A tryptophan is the landmark of this site, a large ring on a helix with one glycine just before it and another a turn further on. It belongs to the target, a bacterial bAvd-like domain-containing protein, which is paired here with an 84-residue minibinder. Every structure and binding outcome that follows is computed, and none comes from a measurement.

The target sequence is: MQNFTPPPRAPAVLVKARESYSLWFKIIADFPKIYRQNLGGKIEGYFLELLENIFVSLYLSGDQKLRRLVICISKLDGVKFFLQLAWENKCIPNEKYTALSAHLDEVGRMLGGWKKGLEAKTPPRQPRGETLSCGATKRRL

The starting binder is: MSERVEKIFEEFKKAMEEFLKEVDDDPEKIRKIWKKYEPIFEELARKAKEEFTEEEKEELVRRLEEDPVTGYMGDLGFEELILQ

Predicted starting complex, target first:
């Protein structure tokens, strides 16, 4: 059940992710025009999803929060991948790429630590139903 | 910030850094390793609860929330332990 009350404080990871986006906001302004809508838009899309999922995760608990953190890490990986691709194709100056990459690495460390702390306190997940041996699995069960 | 608040904060941070260096991505190993560190965090929280003024407790919680290593201590229940 979703709670509409905002969190009491912005956590360090959200602060860092927002700072990362501010750096990206400046980069996209100078992005080569012919690639801005496609490659630039892809990076922007993953970045906004990263921010949205970090924000949403603040209102979740238990297994729902853990699942949302996995999504956050996936979106961060998408930002990193397309950002590196843009840099390799000279869409981003070295200095700006280096600065933004360092911020994103820190966001990644924060998300990873957060996820690991929650995993430490979360009960083991029950195995999902039958697998490869569903017909053959039925002979066990 | 008082010296005792800074000392307890640094002990939280050091223990969390050690936990994160020791774990890998396997949830079962993480849970086993956590059993080693959880009492350390609980004792630090208990010391703050019992020994700090209300202002010192609030400062400790602020420091924990602002630091990248310890920022999720609230999700782990230790901020509630400090503030009770």
């Amino acid at each position: 059940m979703q709670n509409f009350t905002p969190p009491p404080r912005a956590p360090a990871v959200l602060v860092k992710a927002r700072e990362s986006y501010s750096l990206w906001f400046k980069i996209i302004a100078d992005f080569p025009k012919i690639y801005r809508q496609n490659l630039g838009g892809k990076i922007e899309g993953y970045f906004l999803e990263l921010l949205e999922n970090i924000f949403v995760s603040l209102y979740l608990s238990g297994d729902q929060k853990l699942r949302r953190l996995v999504i956050c890490i996936s979106k961060l990986d998408g930002v990193k991948f397309f950002l590196q691709l843009a840099w390799e194709n000279k869409c981003i100056p070295n200095e700006k790429y280096t600065a933004l990459s360092a911020h994103l690495d820190e966001v990644g460390r924060m998300l990873g630590g957060w996820k690991k702390g929650l995993e430490a306190k979360t009960p083991p997940r029950q195995p999902r139903g039958e697998t490869l041996s569903c017909g053959a699995t039925k002979r066990r069960l | 910030m008082s010296e005792r608040v800074e000392k307890i904060f640094e002990e939280f941070k050091k223990a969390m850094e050690e936990f994160l260096k020791e774990v890998d991505d396997d949830p079962e190993k993480i849970r086993k390793i956590w059993k080693k560190y959880e009492p350390i965090f609980e004792e630090l929280a208990r010391k703050a609860k019992e020994e700090f003024t209300e202002e010192e407790k609030e400062e400790l919680v602020r420091r924990l929330e602002e630091d990248p290593v310890t920022g999720y201590m609230g999700d782990l229940g230790f901020e509630e332990l400090i503030l009770q």

At the start, binder Tyr72, Asp75 and Leu76 gather around that tryptophan, target Trp114. The binder's second helix lies against target residues from Lys116 onward, and its third helix reaches target Arg9. Each mutant is made from, and compared with, the best design so far, called the reference.

Swapping Pro27 to Asp, in the binder's second helix, has essentially no effect on predicted binding. The proline only grazes target Glu119 and the aspartate finds no lasting partner, so little seems to be at stake. The salt bridge to target Lys116 passes from binder Asp25 to Asp24, and the swap is not kept.

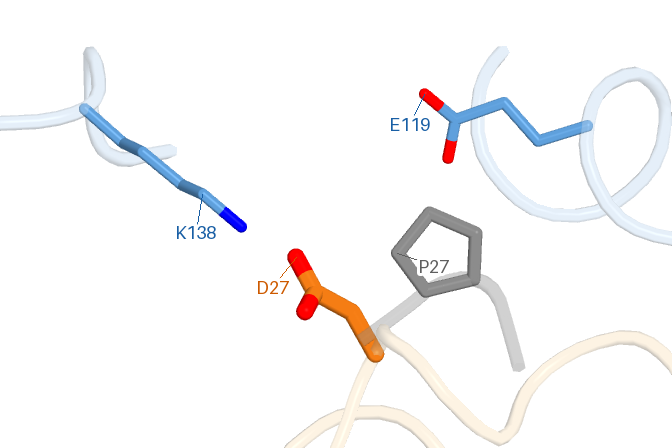
Pro27 to Asp near target Glu119 and Lys138, with the old side chain in gray, the new one in orange and target residues in blue. The close-ups each come from a single predicted structure, whose polar contacts are dashed; the description keeps to bonds found in a majority of the models.

The mutant combining Asp24 to Glu, Arg31 to Glu and Leu76 to Phe shows greatly reduced predicted binding. In the reference, binder Asp24 skims target Lys116 from a loop, Arg31 hydrogen-bonds to the target backbone, and Leu76 rests on target Gly117, Leu118 and Lys121. The mutant cannot be placed reliably, and no single swap can be blamed.

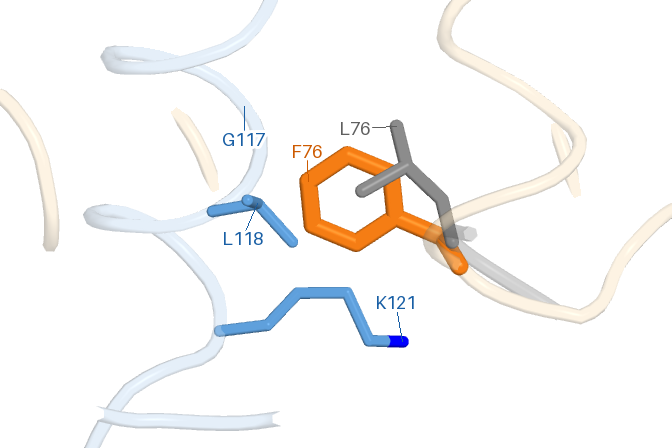
Leu76 to Phe, overlaid on the earlier design's pose, with target Gly117, Leu118 and Lys121.

Following Phe19 to Val, Glu28 to Asp and Leu76 to Glu, the target is expected to be bound far worse than by the reference. Binder Phe19 and Glu28, in the first and second helices, hardly reach the target. A charge in place of the fourth helix's well-packed leucine is a plausible cause, but the swaps come together and yield no dependable pose.

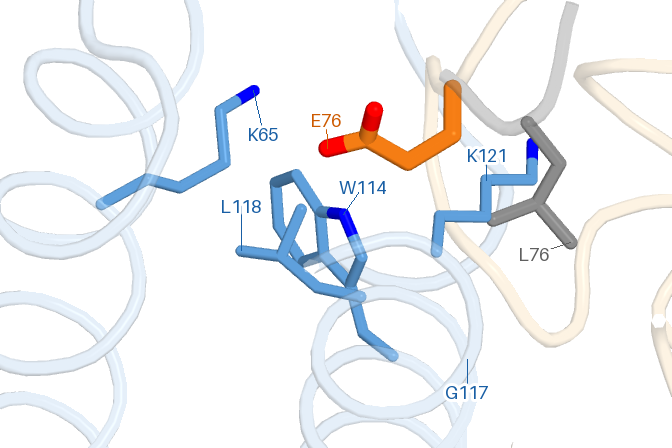
Leu76 to Glu among target Lys65, Trp114, Gly117, Leu118 and Lys121.

On its own, Arg31 to Glu is predicted to lower affinity. From the binder's second helix, the arginine hydrogen-bonds to the backbone of target Glu119 and Thr122 and lies against Ala120 and Pro124. Backbone carbonyls near the end of a helix welcome a positive hydrogen-bond donor, a role glutamate cannot fill. That may explain the loss, although the mutant's position is uncertain.

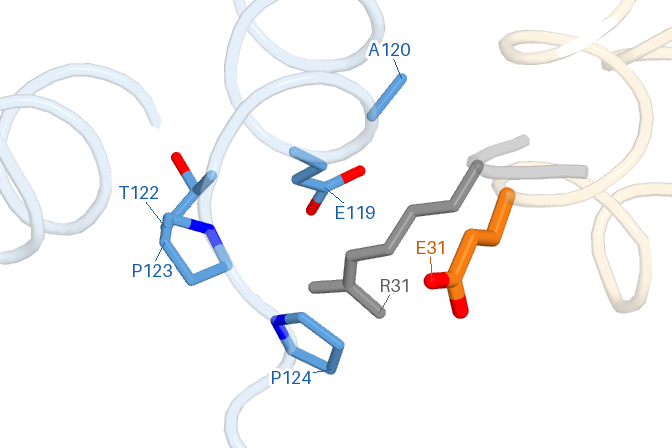
Arg31 to Glu beside target Glu119, Ala120, Thr122 and Pro124.

In modelled binding, the Arg31 to Gly mutant is severely impaired. Glycine offers no side chain for bonding or packing, and no convincing complex emerges. Since it adds no negative charge, the common problem at this position is probably the missing arginine. Glycine may also loosen the binder's helix.

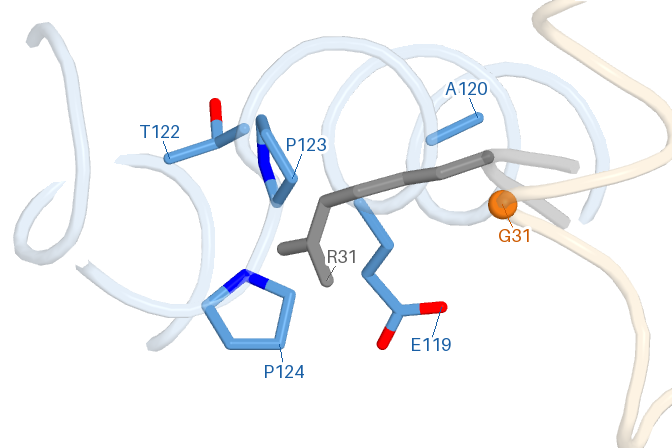
Arg31 to Gly beside target Glu119, Ala120, Thr122 and Pro124.

Against the target, Val61 to Gln makes for a worse predicted binder. This valine, in the binder's third helix, only brushes target Arg9, and the mutant has no trustworthy placement. The contacts do not explain the result.

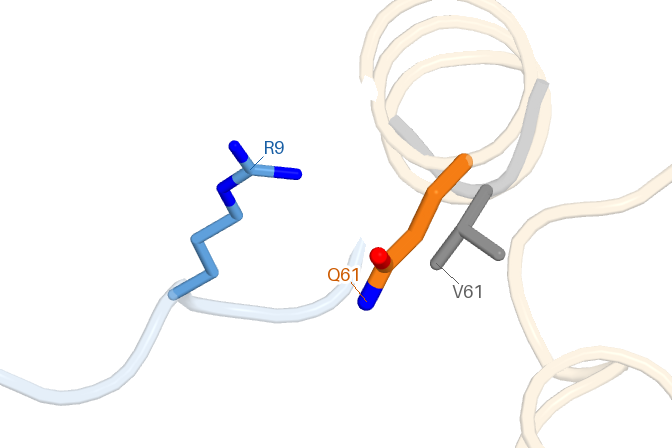
Val61 to Gln next to target Arg9.

Swapping Glu66 to Trp leaves predicted binding about the same. Where the glutamate of the third helix scarcely meets target Ala12, the indole lies against target Pro11 and Val15, and binder Asp75 gains contact with target Leu118. A ring suits this nonpolar patch chemically, yet added contact need not bring a gain. The starting design remains the reference.

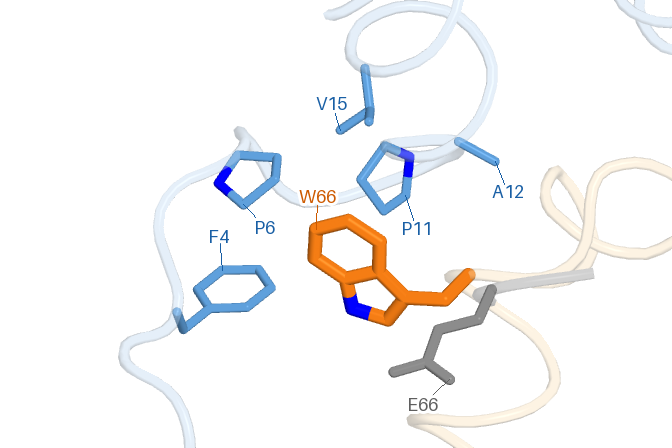
Glu66 to Trp with target Phe4, Pro6, Pro11, Ala12 and Val15.

The Glu65 to Asp mutant shows roughly unchanged binding in the model. The shorter acid, also in the third helix, preserves both the packing and the salt bridge with target Arg9, suggesting some tolerance in reach. Binder Leu20 comes away from target Gly113 and Lys116 at no evident cost. The swap is set aside.

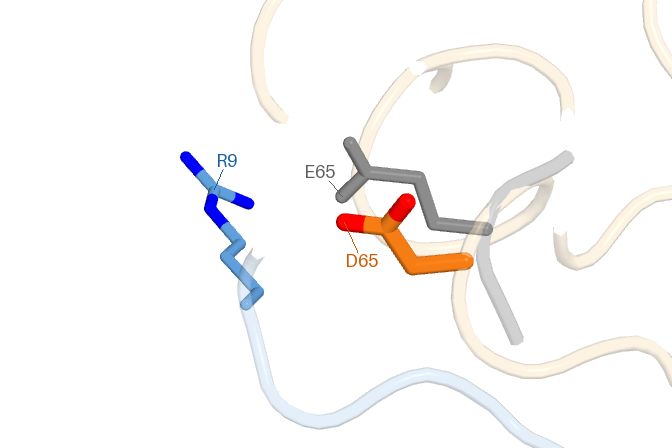
Glu65 to Asp next to target Arg9.

Following Pro68 to Asn, the target is predicted to be bound better than by the reference. The proline, in a binder loop, sits against target Met110. Asparagine holds that contact and adds a hydrogen bond to target Glu106, which proline has no donor to make. This bond likely accounts for the gain, even as binder Ile30 loses touch with target Glu119. The mutant becomes the reference.

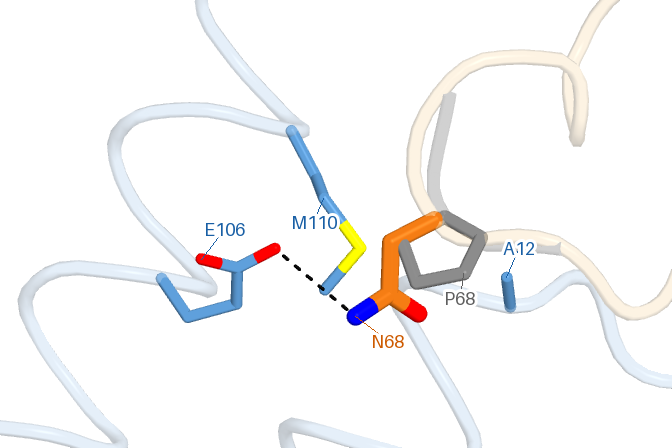
Pro68 to Asn with target Ala12, Glu106 and Met110.

The combination of Ile30 to Arg, Asp75 to Ile and Leu76 to Tyr is computed to be strongly affinity-lowering. In the reference, binder Ile30 leans on target Lys116 and Ala120, while Asp75 forms a salt bridge with target Lys65 and a hydrogen bond with Trp114. Isoleucine can make neither polar link, and the other swaps put larger groups into packed positions. With no reliable pose, any of these could be responsible.

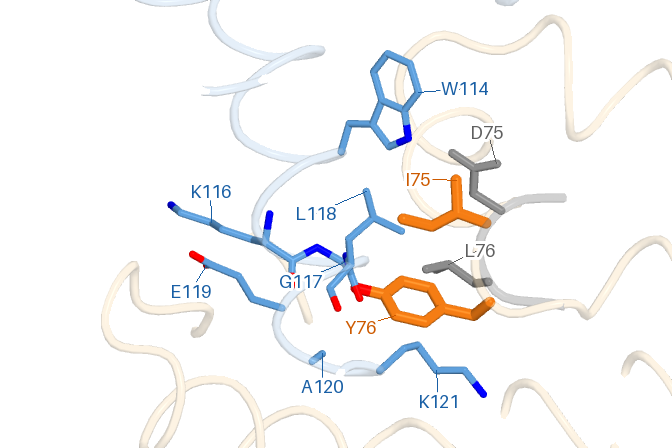
Asp75 to Ile and Leu76 to Tyr, overlaid on the earlier design's pose, with target Trp114 and Lys116 through Lys121.

As for predicted binding, the mutant with Ile30 to Phe, Tyr72 to Phe and Ile82 to Phe is badly impaired. It enlarges a packed side chain in the second helix, removes a hydroxyl beside target Gly113, and alters a fifth-helix residue with no stable target contact. Its placement is unresolved, so the effects cannot be separated here.

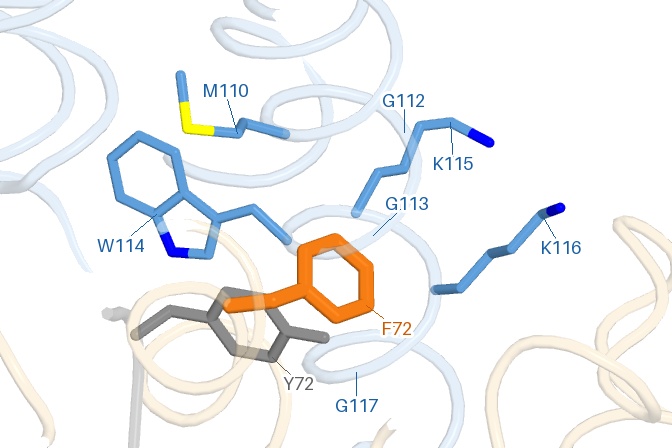
Tyr72 to Phe, overlaid on the earlier design's pose, with target Met110 and Gly112 through Gly117.

Asp75 to Leu alone makes for a far worse binder in the prediction. Leucine is branched like aspartate, but it can neither pair with target Lys65 nor accept a hydrogen bond from the indole of Trp114, and the mutant finds no well-defined position. Together with the earlier isoleucine mutant, this suggests that the fourth helix needs its carboxylate here.

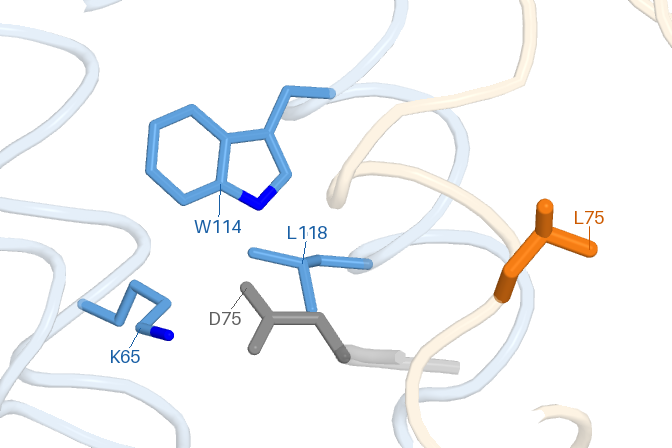
Asp75 to Leu, overlaid on the earlier design's pose, with target Lys65, Trp114 and Leu118.

Swapping Tyr72 to Phe by itself improves predicted binding. The hydrogen bond to the backbone of target Gly113 disappears, but the ring stays against Gly113 and Trp114, and binder Ile30 regains target Glu119. Perhaps the hydroxyl's bond does not repay the cost of shedding its water. The earlier loss with three phenylalanines therefore probably involves binder position 30 or 82. Phe72 joins Asn68 in the reference.

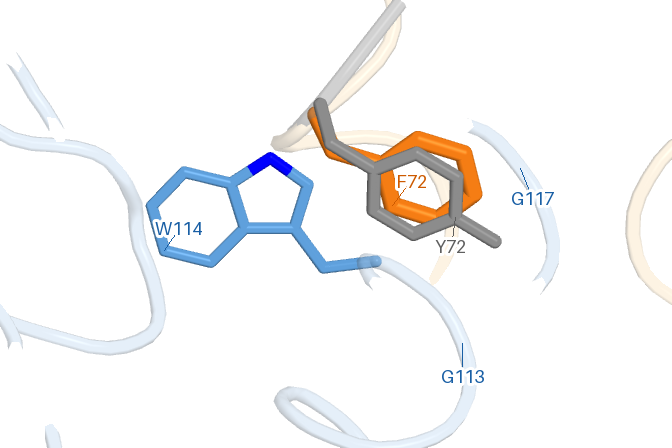
Tyr72 to Phe with target Gly113, Trp114 and Gly117.

The Glu65 to Lys mutant shows sharply reduced computed binding. The lysine still lies alongside target Arg9, but the salt bridge is gone and two positive groups are now neighbours. Given that aspartate is tolerated here, repulsion is a reasonable explanation.

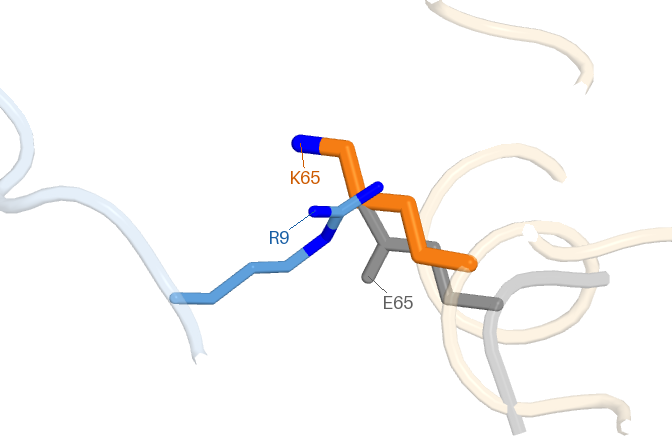
Glu65 to Lys next to target Arg9.

Following Glu65 to Leu, Glu66 to Tyr and Val69 to Thr, the target is expected to be bound better than by the reference. Binder Leu65 trades the salt bridge for packing against target Pro11 and a backbone hydrogen bond with Ala12. Binder Tyr66 covers target Pro11 and Val15, while loop position 69 has no persistent contact before or after.

Target Arg9 finds new partners, forming a salt bridge with binder Glu80 and a backbone hydrogen bond with Asp75. Binder Phe72 also reaches target Gly117, as binder Leu20 leaves target Gly113 and Lys116. The gain may come from covering a nonpolar patch while keeping the arginine paired, though no one swap can take the credit. All three are carried forward.

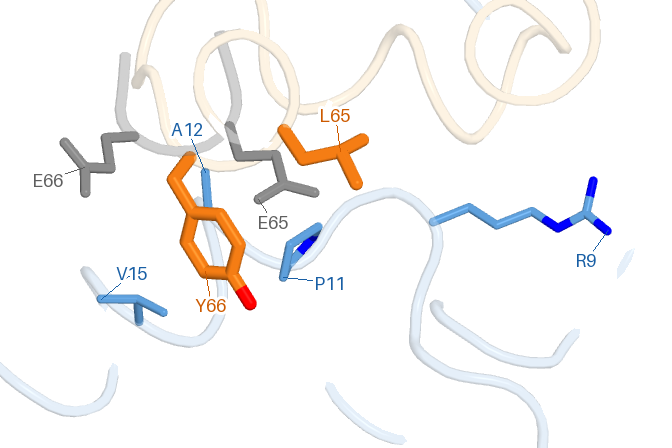
Glu65 to Leu and Glu66 to Tyr with target Arg9, Pro11, Ala12 and Val15.

Asp67 to Phe is predicted to lower affinity greatly. The aspartate makes only glancing contact with target Ala12, and the mutant cannot be positioned with confidence, so the contacts offer no explanation. Aspartates often stabilize turns, and this one might shape the binder loop that carries Asn68.

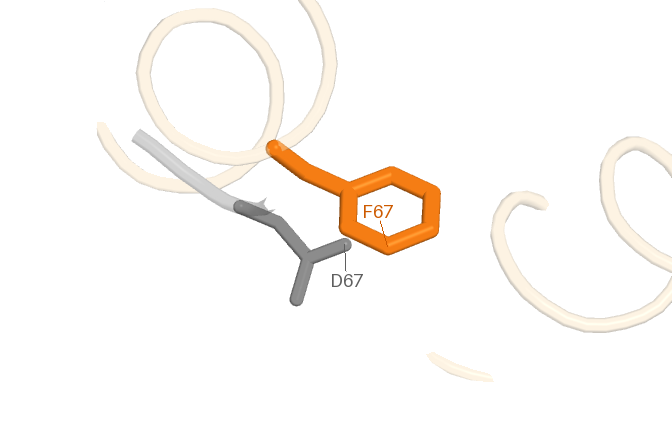
Asp67 to Phe, overlaid on the earlier design's pose, with no target residue close enough to be drawn.

In computed binding, the Tyr66 to Ser mutant is heavily impaired. Serine gives up target Pro11 and Val15 and just skims Ala12. The loss spreads, as binder Leu65 lets go of target Pro11 and Ala12, and binder Asp75 loses its backbone bond to target Arg9. The ring appears to support this whole arrangement. Since tryptophan brings no gain in the starting design, the value of a ring probably depends on its neighbours.

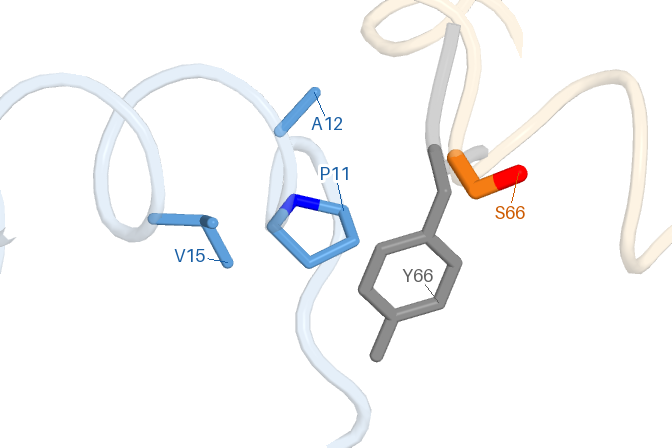
Tyr66 to Ser with target Pro11, Ala12 and Val15.

Against the target, Glu80 to Tyr makes for a much worse predicted binder. The glutamate, in the binder's fifth helix, forms a salt bridge with target Arg9, whereas the tyrosine holds no steady contact. With the acid at binder position 65 gone, Glu80 seems to have become the arginine's necessary counter-charge.

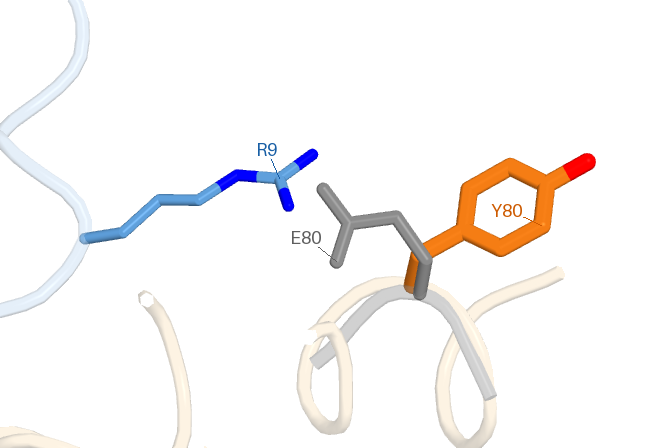
Glu80 to Tyr near target Arg9.

The best design overall carries Glu65 to Leu, Glu66 to Tyr, Pro68 to Asn, Val69 to Thr and Tyr72 to Phe. It is predicted to bind far better than the start, and its interface is modelled with confidence.

Its sequence is: MSERVEKIFEEFKKAMEEFLKEVDDDPEKIRKIWKKYEPIFEELARKAKEEFTEEEKEELVRRLLYDNTTGFMGDLGFEELILQ

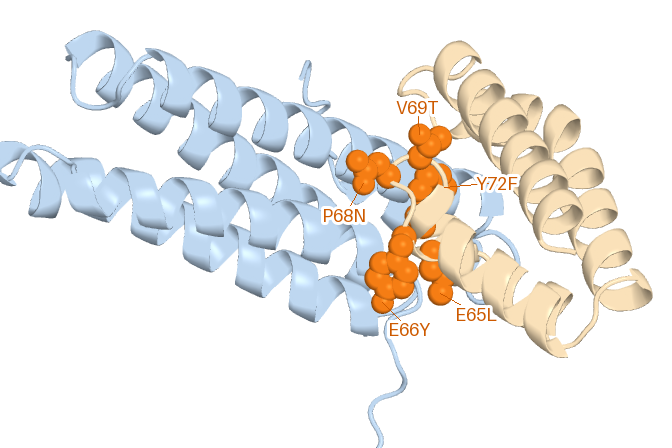
The whole final complex, with the target in pale blue, the binder in pale orange and the side chains that differ from the start as orange spheres.

Around target Trp114, the predictions favor a binder with a plain aromatic ring at position 72, lying over the flanking glycines, and an aspartate at 75 to engage both the indole and target Lys65. Leucine at binder position 76 completes this patch, though its replacements are tested only alongside other swaps. Toward the end of the target helix, they favor arginine at binder position 31 to bond with the backbone. Nearby, binder Ile30 and Trp34 supply packing, while Asp25 and Glu38 pair with target Lys116 and Lys121.

On the other side of the site, the predictions favor asparagine at binder position 68 as a donor to target Glu106, leucine and tyrosine together at 65 and 66 over target Pro11 and Val15, and an acid facing target Arg9, supplied here by binder Glu80. In the binder, they argue against a positive charge at 65, a nonpolar residue at 75, shrinking Tyr66 to serine and giving up Arg31 or Glu80. They also counsel care with binder Val61 and Asp67, where a swap can cost predicted affinity even though the original residue hardly meets the target.